# Tuning an antibody against a DCC family oxidoreductase

The starting design is an antibody Fv modelled against a thiol-disulfide oxidoreductase of the DCC family from Maricaulis.

Target sequence: MTHANAVTAYYDDLCPICRHEMGAYVNKAPDLIRLHDCNGELPADIDRDAALASLHVRLPDGRVETGWSAFLAIWERMPEESRGLRWLARLTRPAPIRIVLNQIYLWLAPLRPRDRCRDGVCERPN

Starting heavy and light chains: VH: QVQLQESGPGLVKPSQTLSLTCSFSGFSFSTSNVAVGWIRQPSGKGLEWLAHIFSSNEKYYNPSLKSRLTISKDTSKNQVSLKITSVTAADTAVYFCAHIVSMSGGMAYWGQGTLVTVSS VL: DIQMTQSTSSLSASVGDRVTITCRASQSIDKFLNWYQQKPGKAVKLLIYYASVLQSGVPSRFSGSGSGTDYTLTISSLQQEDFATYFCQQYLIMPLTFGQGTKLEIK

Computed backbone of the complex, before any changes:
């Protein structure tokens, strides 16, 4: 059953930190967060290189948010038990703060470790 | 305002290489995460997607034609080019270039199209 | 490959009519569907993306709906300028594929 407010997160499953974090969000809000691995088939509007560089989240109306704004979309959907994430979203949504945090996120994102071996040999996305 | 214009040879002989250029304005690869693609339409027939290229240089081709297609871009000139090798009469069509909006997947802006005829 | 089928190739209607054009995918495309309008001598125009979202600058008389394999484009009150050919197109999986088109003609 598809929830009307559900979002799809396009994430890098070869990044252990990204995989763990996204898994935690789905565990907290399984009806609202769907995951899609960027290393597989992608819809035509998602550039793989961009999606591997920063989180992409598809909203219910088909628009795609990226970077910090993508995290805001996820955090706004968190349950009462995770209200800290909802507070984080609320506090970081204003444009000056969101822009600065997005830049910090983009600056740090390439430093994340990635699993380098696939199908029995090492493989990396482009 | 986004505008795209196709440029091509008009007439091409069988077995030659068809070269097409799309010149665009109103957006730039250097400042946008967008794609430009090529679609063709034989006379009285439906539309067939050929290829598109993202600003990142990611390239996608129709698998049925992939061995014959090469797409490339020139970011400084705001141009995208398509080459089709070993053409036959089946390649006679109107060729369109189109701007793919990265947030929608839709080809929001199209050129007027250029007719290419493959004939001896 | 996902095959897109528009079972009606031609449809006759009058100004003011409500018109529905249908499109079926060979497998579920989860709303990854666009609608286009083509008129002779004019550039092709995107009307609807993601099955139901109206493209900027498109009149509100156009609407899209559907899910899974079955999708529709509806024109609520047909205008003179709406006589054209309409195509659906999926973008869930490469290769991108189009329906055959439905030509909307004056009755």
């Amino acid at each position: 059953m598809t929830h009307a407010n559900a979002v799809t997160a396009y994430y890098d499953d070869l990044c252990p930190i990204c995989r763990h974090e996204m898994g935690a969000y789905v565990n907290k809000a399984p009806d609202l967060i769907r995951l899609h691995d960027c290393n597989g088939e992608l819809p035509a509007d998602i550039d793989r290189d961009a999606a591997l560089a920063s989180l992409h989240v598809r909203l219910p109306d088909g628009r795609v948010e990226t970077g910090w704004s993508a995290f805001l979309a996820i955090w706004e959907r968190m349950p009462e038990e995770s209200r800290g994430l909802r507070w984080l979203a609320r506090l970081t949504r204003p444009a000056p703060i969101r822009i600065v945090l997005n830049q910090i996120y983009l600056w740090l994102a390439p430093l994340r470790p990635r699993d380098r071996c696939r199908d029995g040999v090492c493989e990396r996305p482009n | 305002q986004v505008q795209l214009q196709e440029s091509g040879p008009g007439l091409v002989k069988p077995s030659q290489t068809l070269s097409l250029t799309c010149s665009f304005s109103g957006f730039s690869f250097s400042t946008s995460n967008v794609a430009v693609g090529w679609i063709r339409q034989p006379s009285g027939k439906g539309l067939e997607w050929l290829a598109h290229i993202f600003s990142s240089n990611e390239k996608y081709y129709n698998p049925s034609l992939k061995s014959r297609l090469t797409i490339s871009k020139d970011t400084s000139k705001n141009q995208v080019s398509l080459k089709i090798t070993s053409v036959t009469a089946a390649d006679t069509a109107v060729y369109f270039c189109a701007h793919i909006v990265s947030m929608s997947g839709g080809m929001a802006y199209w050129g007027q199209g250029t007719l290419v005829t493959v004939s001896s | 490959d996902i095959q897109m089928t528009q079972s009606t190739s031609s449809l006759s209607a009058s100004v003011g009519d409500r018109v529905t054009i249908t499109c079926r995918a060979s497998q579920s495309i989860d709303k990854f569907l666009n609608w286009y309008q083509q008129k002779p001598g004019k550039a092709v125009k995107l009307l609807i993306y993601y099955a139901s979202v109206l493209q900027s600058g498109v009149p509100s008389r156009f609407s899209g709906s559907g899910s899974g394999t079955d999708y529709t484009l509806t024109i609520s009150s047909l205008q003179q300028e709406d006589f054209a050919t309409y195509f659906c197109q999926q973008y869930l999986i490469m290769p991108l594929t189009f329906g055959q088109g439905t030509k909307l003609e004056i009755k």

Nothing here is measured: all structures and effects on binding are computational predictions. Residues are numbered sequentially along each chain, not by an antibody scheme.

The Fv sits mainly on two target loops. At the first, heavy Phe54, Ser56 and Glu58 gather around target Asp47, while light Tyr91, Met94 and Leu96 surround target Ala44. At the second, light Tyr50 and Val53 rest against target Asp61. Light Phe32 bridges the two regions, touching target Pro43 and Arg58.

Each design makes one edit to the parent sequence, meaning the best sequence so far.

## 1. Arginine in place of light Tyr91

This CDR-L3 tyrosine lies against target Asp45, and its backbone hydrogen-bonds to that of target Ala44. What the edit does to predicted binding is weaken it greatly. The variant has no reliable pose. Arginine might seem suited to a nearby aspartate, but the ring probably supplies packing that a flexible, charged chain cannot.

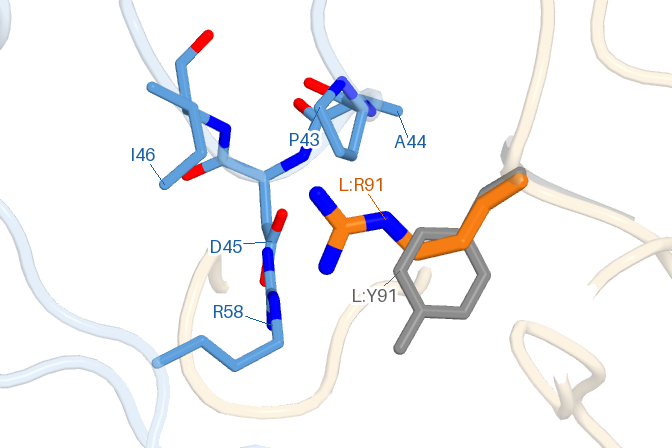
Arginine (orange) in place of light Tyr91 (gray) is laid onto the parent's pose, with target Pro43, Ala44, Asp45, Ile46 and Arg58 in blue. Only one of the repeated predictions is pictured each time, with dashes for its possible hydrogen bonds; the discussion ignores those that don't recur across predictions.

## 2. Threonine in place of light Val53

This CDR-L2 valine touches target Asp61. The computed affinity of the variant, set against the parent sequence, comes out ahead, and the edit is kept. Threonine preserves the contact and adds a hydrogen bond to the Asp61 backbone. Elsewhere, heavy Ser56 gains contact with target Asp49, and heavy Met103 with target Val64. The likely advantage is that threonine keeps valine's branched shape while offering a hydroxyl to a polar loop.

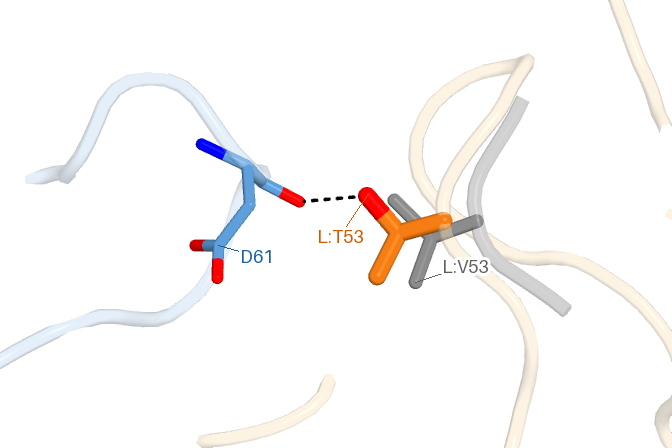
Threonine in place of light Val53 is shown beside target Asp61.

## 3. Serine in place of heavy Val101

This CDR-H3 valine has no steady contact with the target. After the edit, the predicted affinity is higher, so serine joins the parent sequence. It makes no steady contact either, but packing and a backbone hydrogen bond with target Val64 pass from heavy Met103 to heavy Ser102. The benefit may be indirect, arising from how the loop lines up with the target strand.

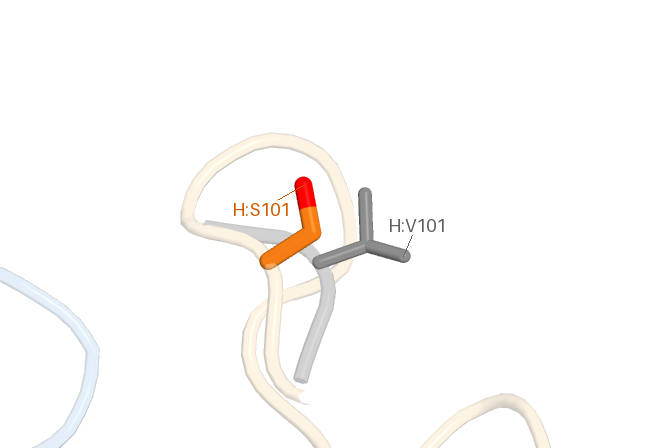
Serine in place of heavy Val101 is shown with no target residue near enough to draw.

## 4. Lysine in place of heavy Asn33

In the parent, this CDR-H1 asparagine touches target His56 and hydrogen-bonds to it. Modelled binding goes down sharply with lysine. No dependable pose emerges, so contacts cannot explain the loss. Possibly a long, charged chain fits poorly in the space asparagine occupies.

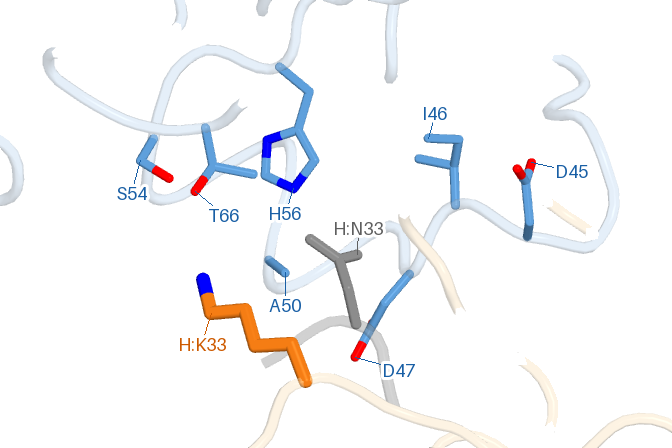
Lysine in place of heavy Asn33 is laid onto the parent's pose, near target residues including Asp45, Ile46, Asp47 and His56.

## 5. Serine in place of light Phe32

This CDR-L1 ring rests against target Pro43 and Arg58. The edit is predicted to weaken binding greatly. Serine makes no lasting contact with the target. An aromatic face packs well against both proline and arginine, and serine is probably too short to reach either.

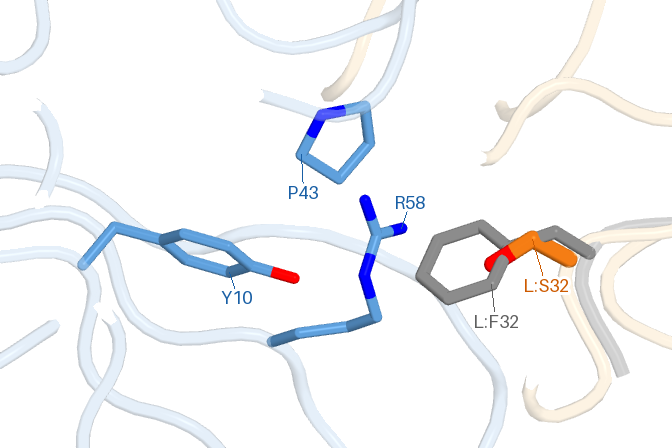
Serine in place of light Phe32 appears with target Tyr10, Pro43 and Arg58.

## 6. Threonine in place of light Tyr49

This framework tyrosine lies against target Arg63 in the parent sequence. The variant's expected affinity comes out far behind. Threonine has no steady target contact, which suggests that the ring's reach matters and that a framework residue can be a working part of the interface.

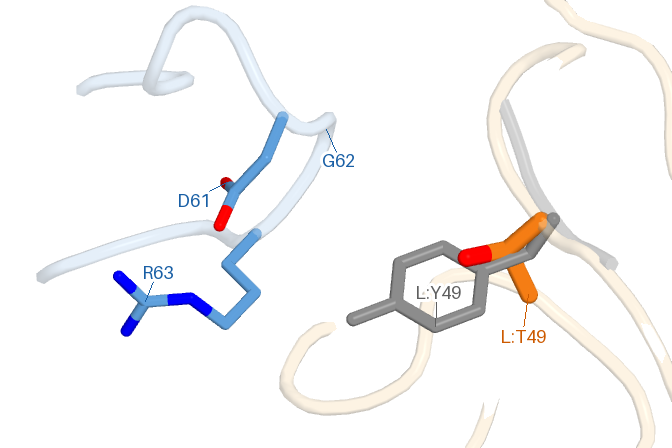
Threonine in place of light Tyr49 appears with target Asp61, Gly62 and Arg63.

## 7. Asparagine in place of light Ile93

This CDR-L3 isoleucine only grazes target Glu41. After the edit, the computed affinity is lower. Asparagine brushes the same residue, so the contacts leave the difference unexplained.

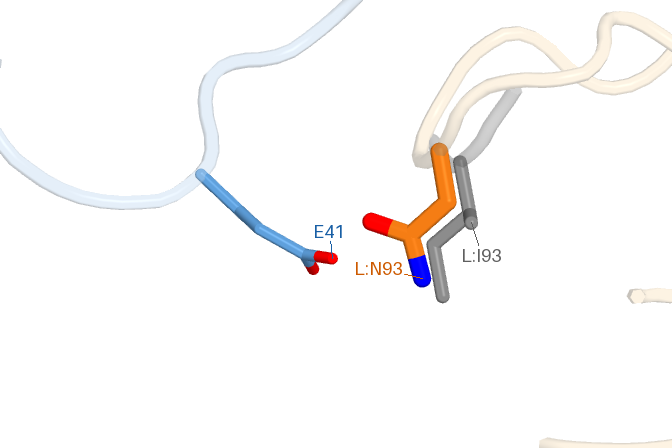
Asparagine in place of light Ile93 is shown near target Glu41.

## 8. Histidine in place of heavy Phe54

In the parent, this CDR-H2 phenylalanine lies across target Asp45, Ile46 and Asp47. What happens to predicted binding with histidine is that it falls steeply. The variant cannot be placed with confidence. Histidine keeps a ring, but a smaller, more polar one that may cover Ile46 and its neighbours less well.

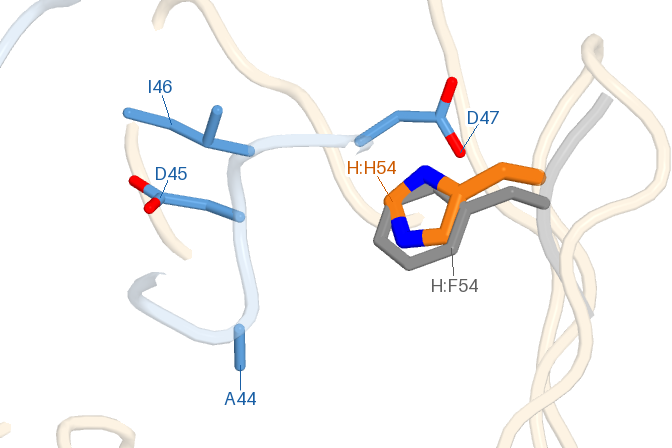
Histidine in place of heavy Phe54 appears with target Ala44, Asp45, Ile46 and Asp47.

## 9. Methionine in place of heavy Phe54

The parent sequence still has phenylalanine against target Asp45 through Asp47. What methionine does to modelled binding is weaken it severely, again leaving the pose uncertain. Taken with histidine, this suggests that neither aromaticity nor hydrophobicity alone is enough: the site seems to need a flat, nonpolar ring.

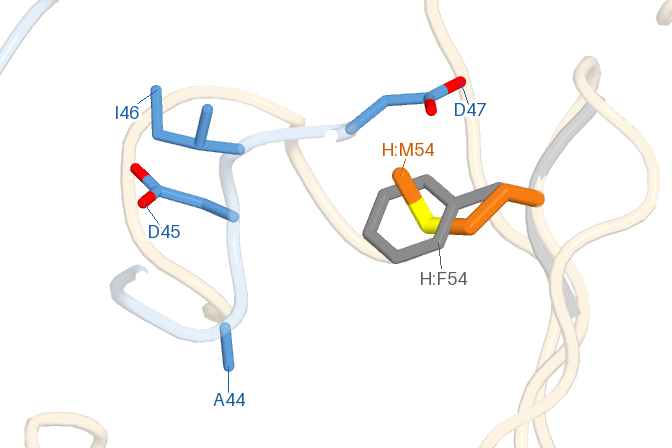
Methionine in place of heavy Phe54 is laid onto the parent's pose beside target Ala44 through Asp47.

## 10. Histidine in place of light Thr53

The threonine from design 2 touches target Asp61 and hydrogen-bonds to its backbone. The predicted affinity of the histidine variant, set against the parent sequence, comes out far behind, and no reliable pose results. Valine lacks that hydrogen bond too, yet is tolerated, so histidine's bulk or shape is the likelier problem.

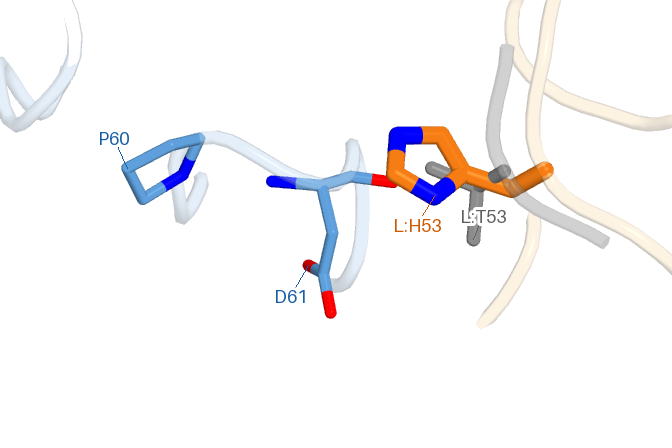
Histidine in place of light Thr53 is shown with target Pro60 and Asp61.

## 11. Tyrosine in place of light Met94

This CDR-L3 methionine sits against target Ala44. After the edit, the expected affinity is higher, and tyrosine is carried forward. It touches the same alanine, perhaps giving that small side chain a broader, firmer surface. Two hydrogen bonds disappear elsewhere, from heavy Asn33 to target His56 and from heavy Ser102 to target Val64. The contacts alone therefore do not account for the gain, and neither bond appears indispensable.

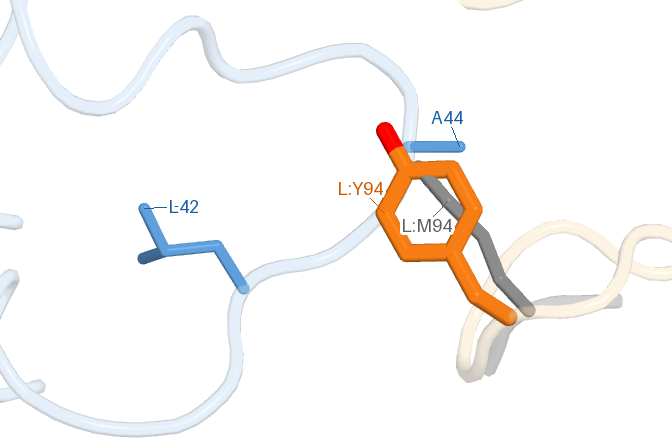
Tyrosine in place of light Met94 appears with target Leu42 and Ala44.

## 12. Arginine in place of heavy Gly105

This CDR-H3 glycine makes only glancing contact with target Asp45. Computed binding goes down with the edit. Arginine forms no steady contact, despite the opposite charge nearby. The loop may depend on glycine's small size or backbone freedom.

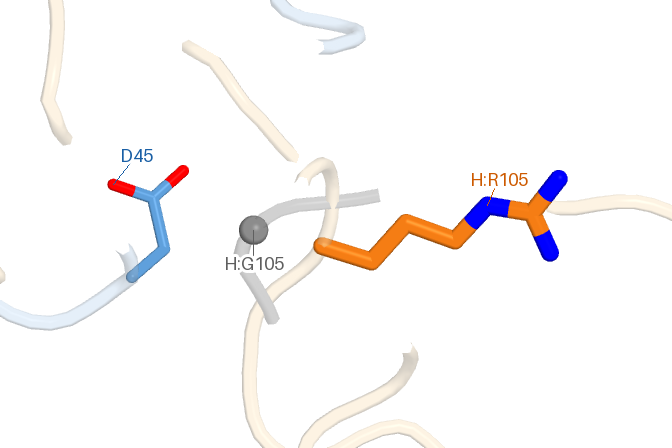
Arginine in place of heavy Gly105 is shown near target Asp45.

## 13. Lysine in place of heavy Ser56

This CDR-H2 serine hydrogen-bonds to target Asp47 and touches target Asp49. The predicted effect of lysine is to weaken binding. It lies along target Asp49 and Ala50 in the adjoining helix, and the bond to Asp47 is gone. A short, well-placed hydroxyl seems to serve this acidic patch better than a charge on a long chain.

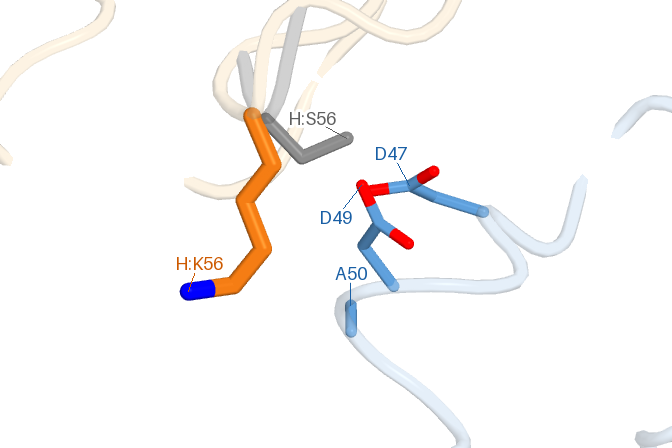
Lysine in place of heavy Ser56 appears with target Asp47, Asp49 and Ala50.

## 14. Serine in place of light Tyr50

This CDR-L2 tyrosine covers target Arg58, Asp61 and Gly62. The variant's modelled affinity comes out behind that of the parent sequence. Serine loses Arg58 and only skims the other two, so reduced packing is the probable cause.

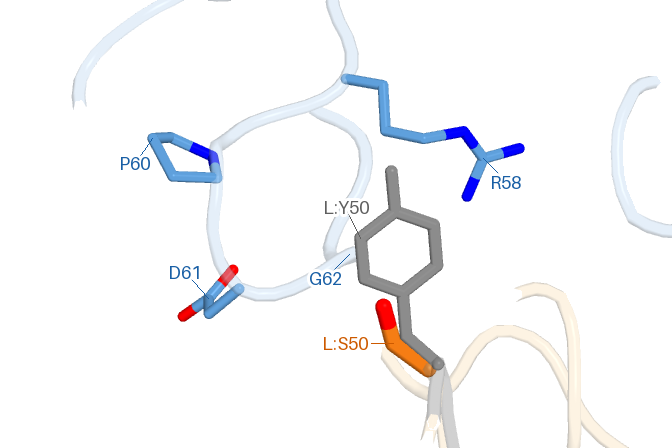
Serine in place of light Tyr50 appears with target Arg58, Pro60, Asp61 and Gly62.

## The resulting antibody

Design 11 is the best overall. It carries threonine in place of light Val53, serine in place of heavy Val101 and tyrosine in place of light Met94. Its predicted binding is far stronger than the starting design's, and its interface is modelled with confidence.

Final heavy and light chains: VH: QVQLQESGPGLVKPSQTLSLTCSFSGFSFSTSNVAVGWIRQPSGKGLEWLAHIFSSNEKYYNPSLKSRLTISKDTSKNQVSLKITSVTAADTAVYFCAHISSMSGGMAYWGQGTLVTVSS VL: DIQMTQSTSSLSASVGDRVTITCRASQSIDKFLNWYQQKPGKAVKLLIYYASTLQSGVPSRFSGSGSGTDYTLTISSLQQEDFATYFCQQYLIYPLTFGQGTKLEIK

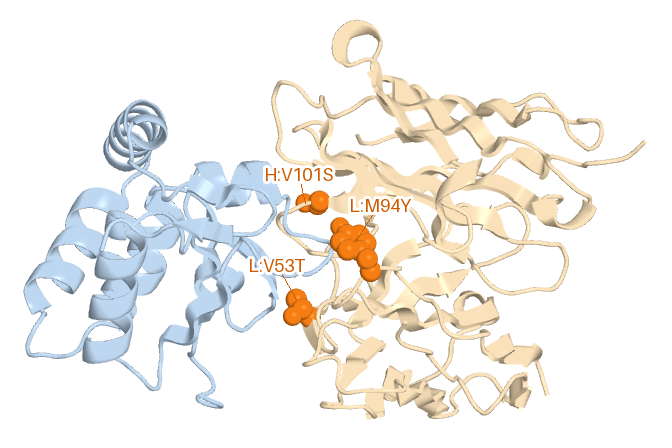
The whole final complex shows the target in pale blue and the antibody in pale orange, with side chains that differ from the start as orange spheres.

## What this target wants from a binder

The predictions favor aromatic side chains across both target loops. Heavy Phe54 and light Tyr91 and Tyr94 cover the stretch from target Ala44 to Asp47. Light Phe32 spans target Pro43 and Arg58, while light Tyr50 and Tyr49 meet the region from target Arg58 to Arg63.

They also favor small hydroxyl side chains where a hydrogen bond is within reach: light Thr53 for the backbone of target Asp61, and heavy Ser56 for target Asp47. At positions with little or no direct contact, heavy Ser101, heavy Gly105 and light Ile93 are preferred over the alternatives tried, possibly for their effects on loop shape.

The predictions argue against trading the rings for smaller or more flexible residues, and against bulk at light position 53. They also discourage adding positive charge simply because the site is rich in aspartate: arginine or lysine lowers predicted binding at light position 91 and at heavy positions 33, 56 and 105.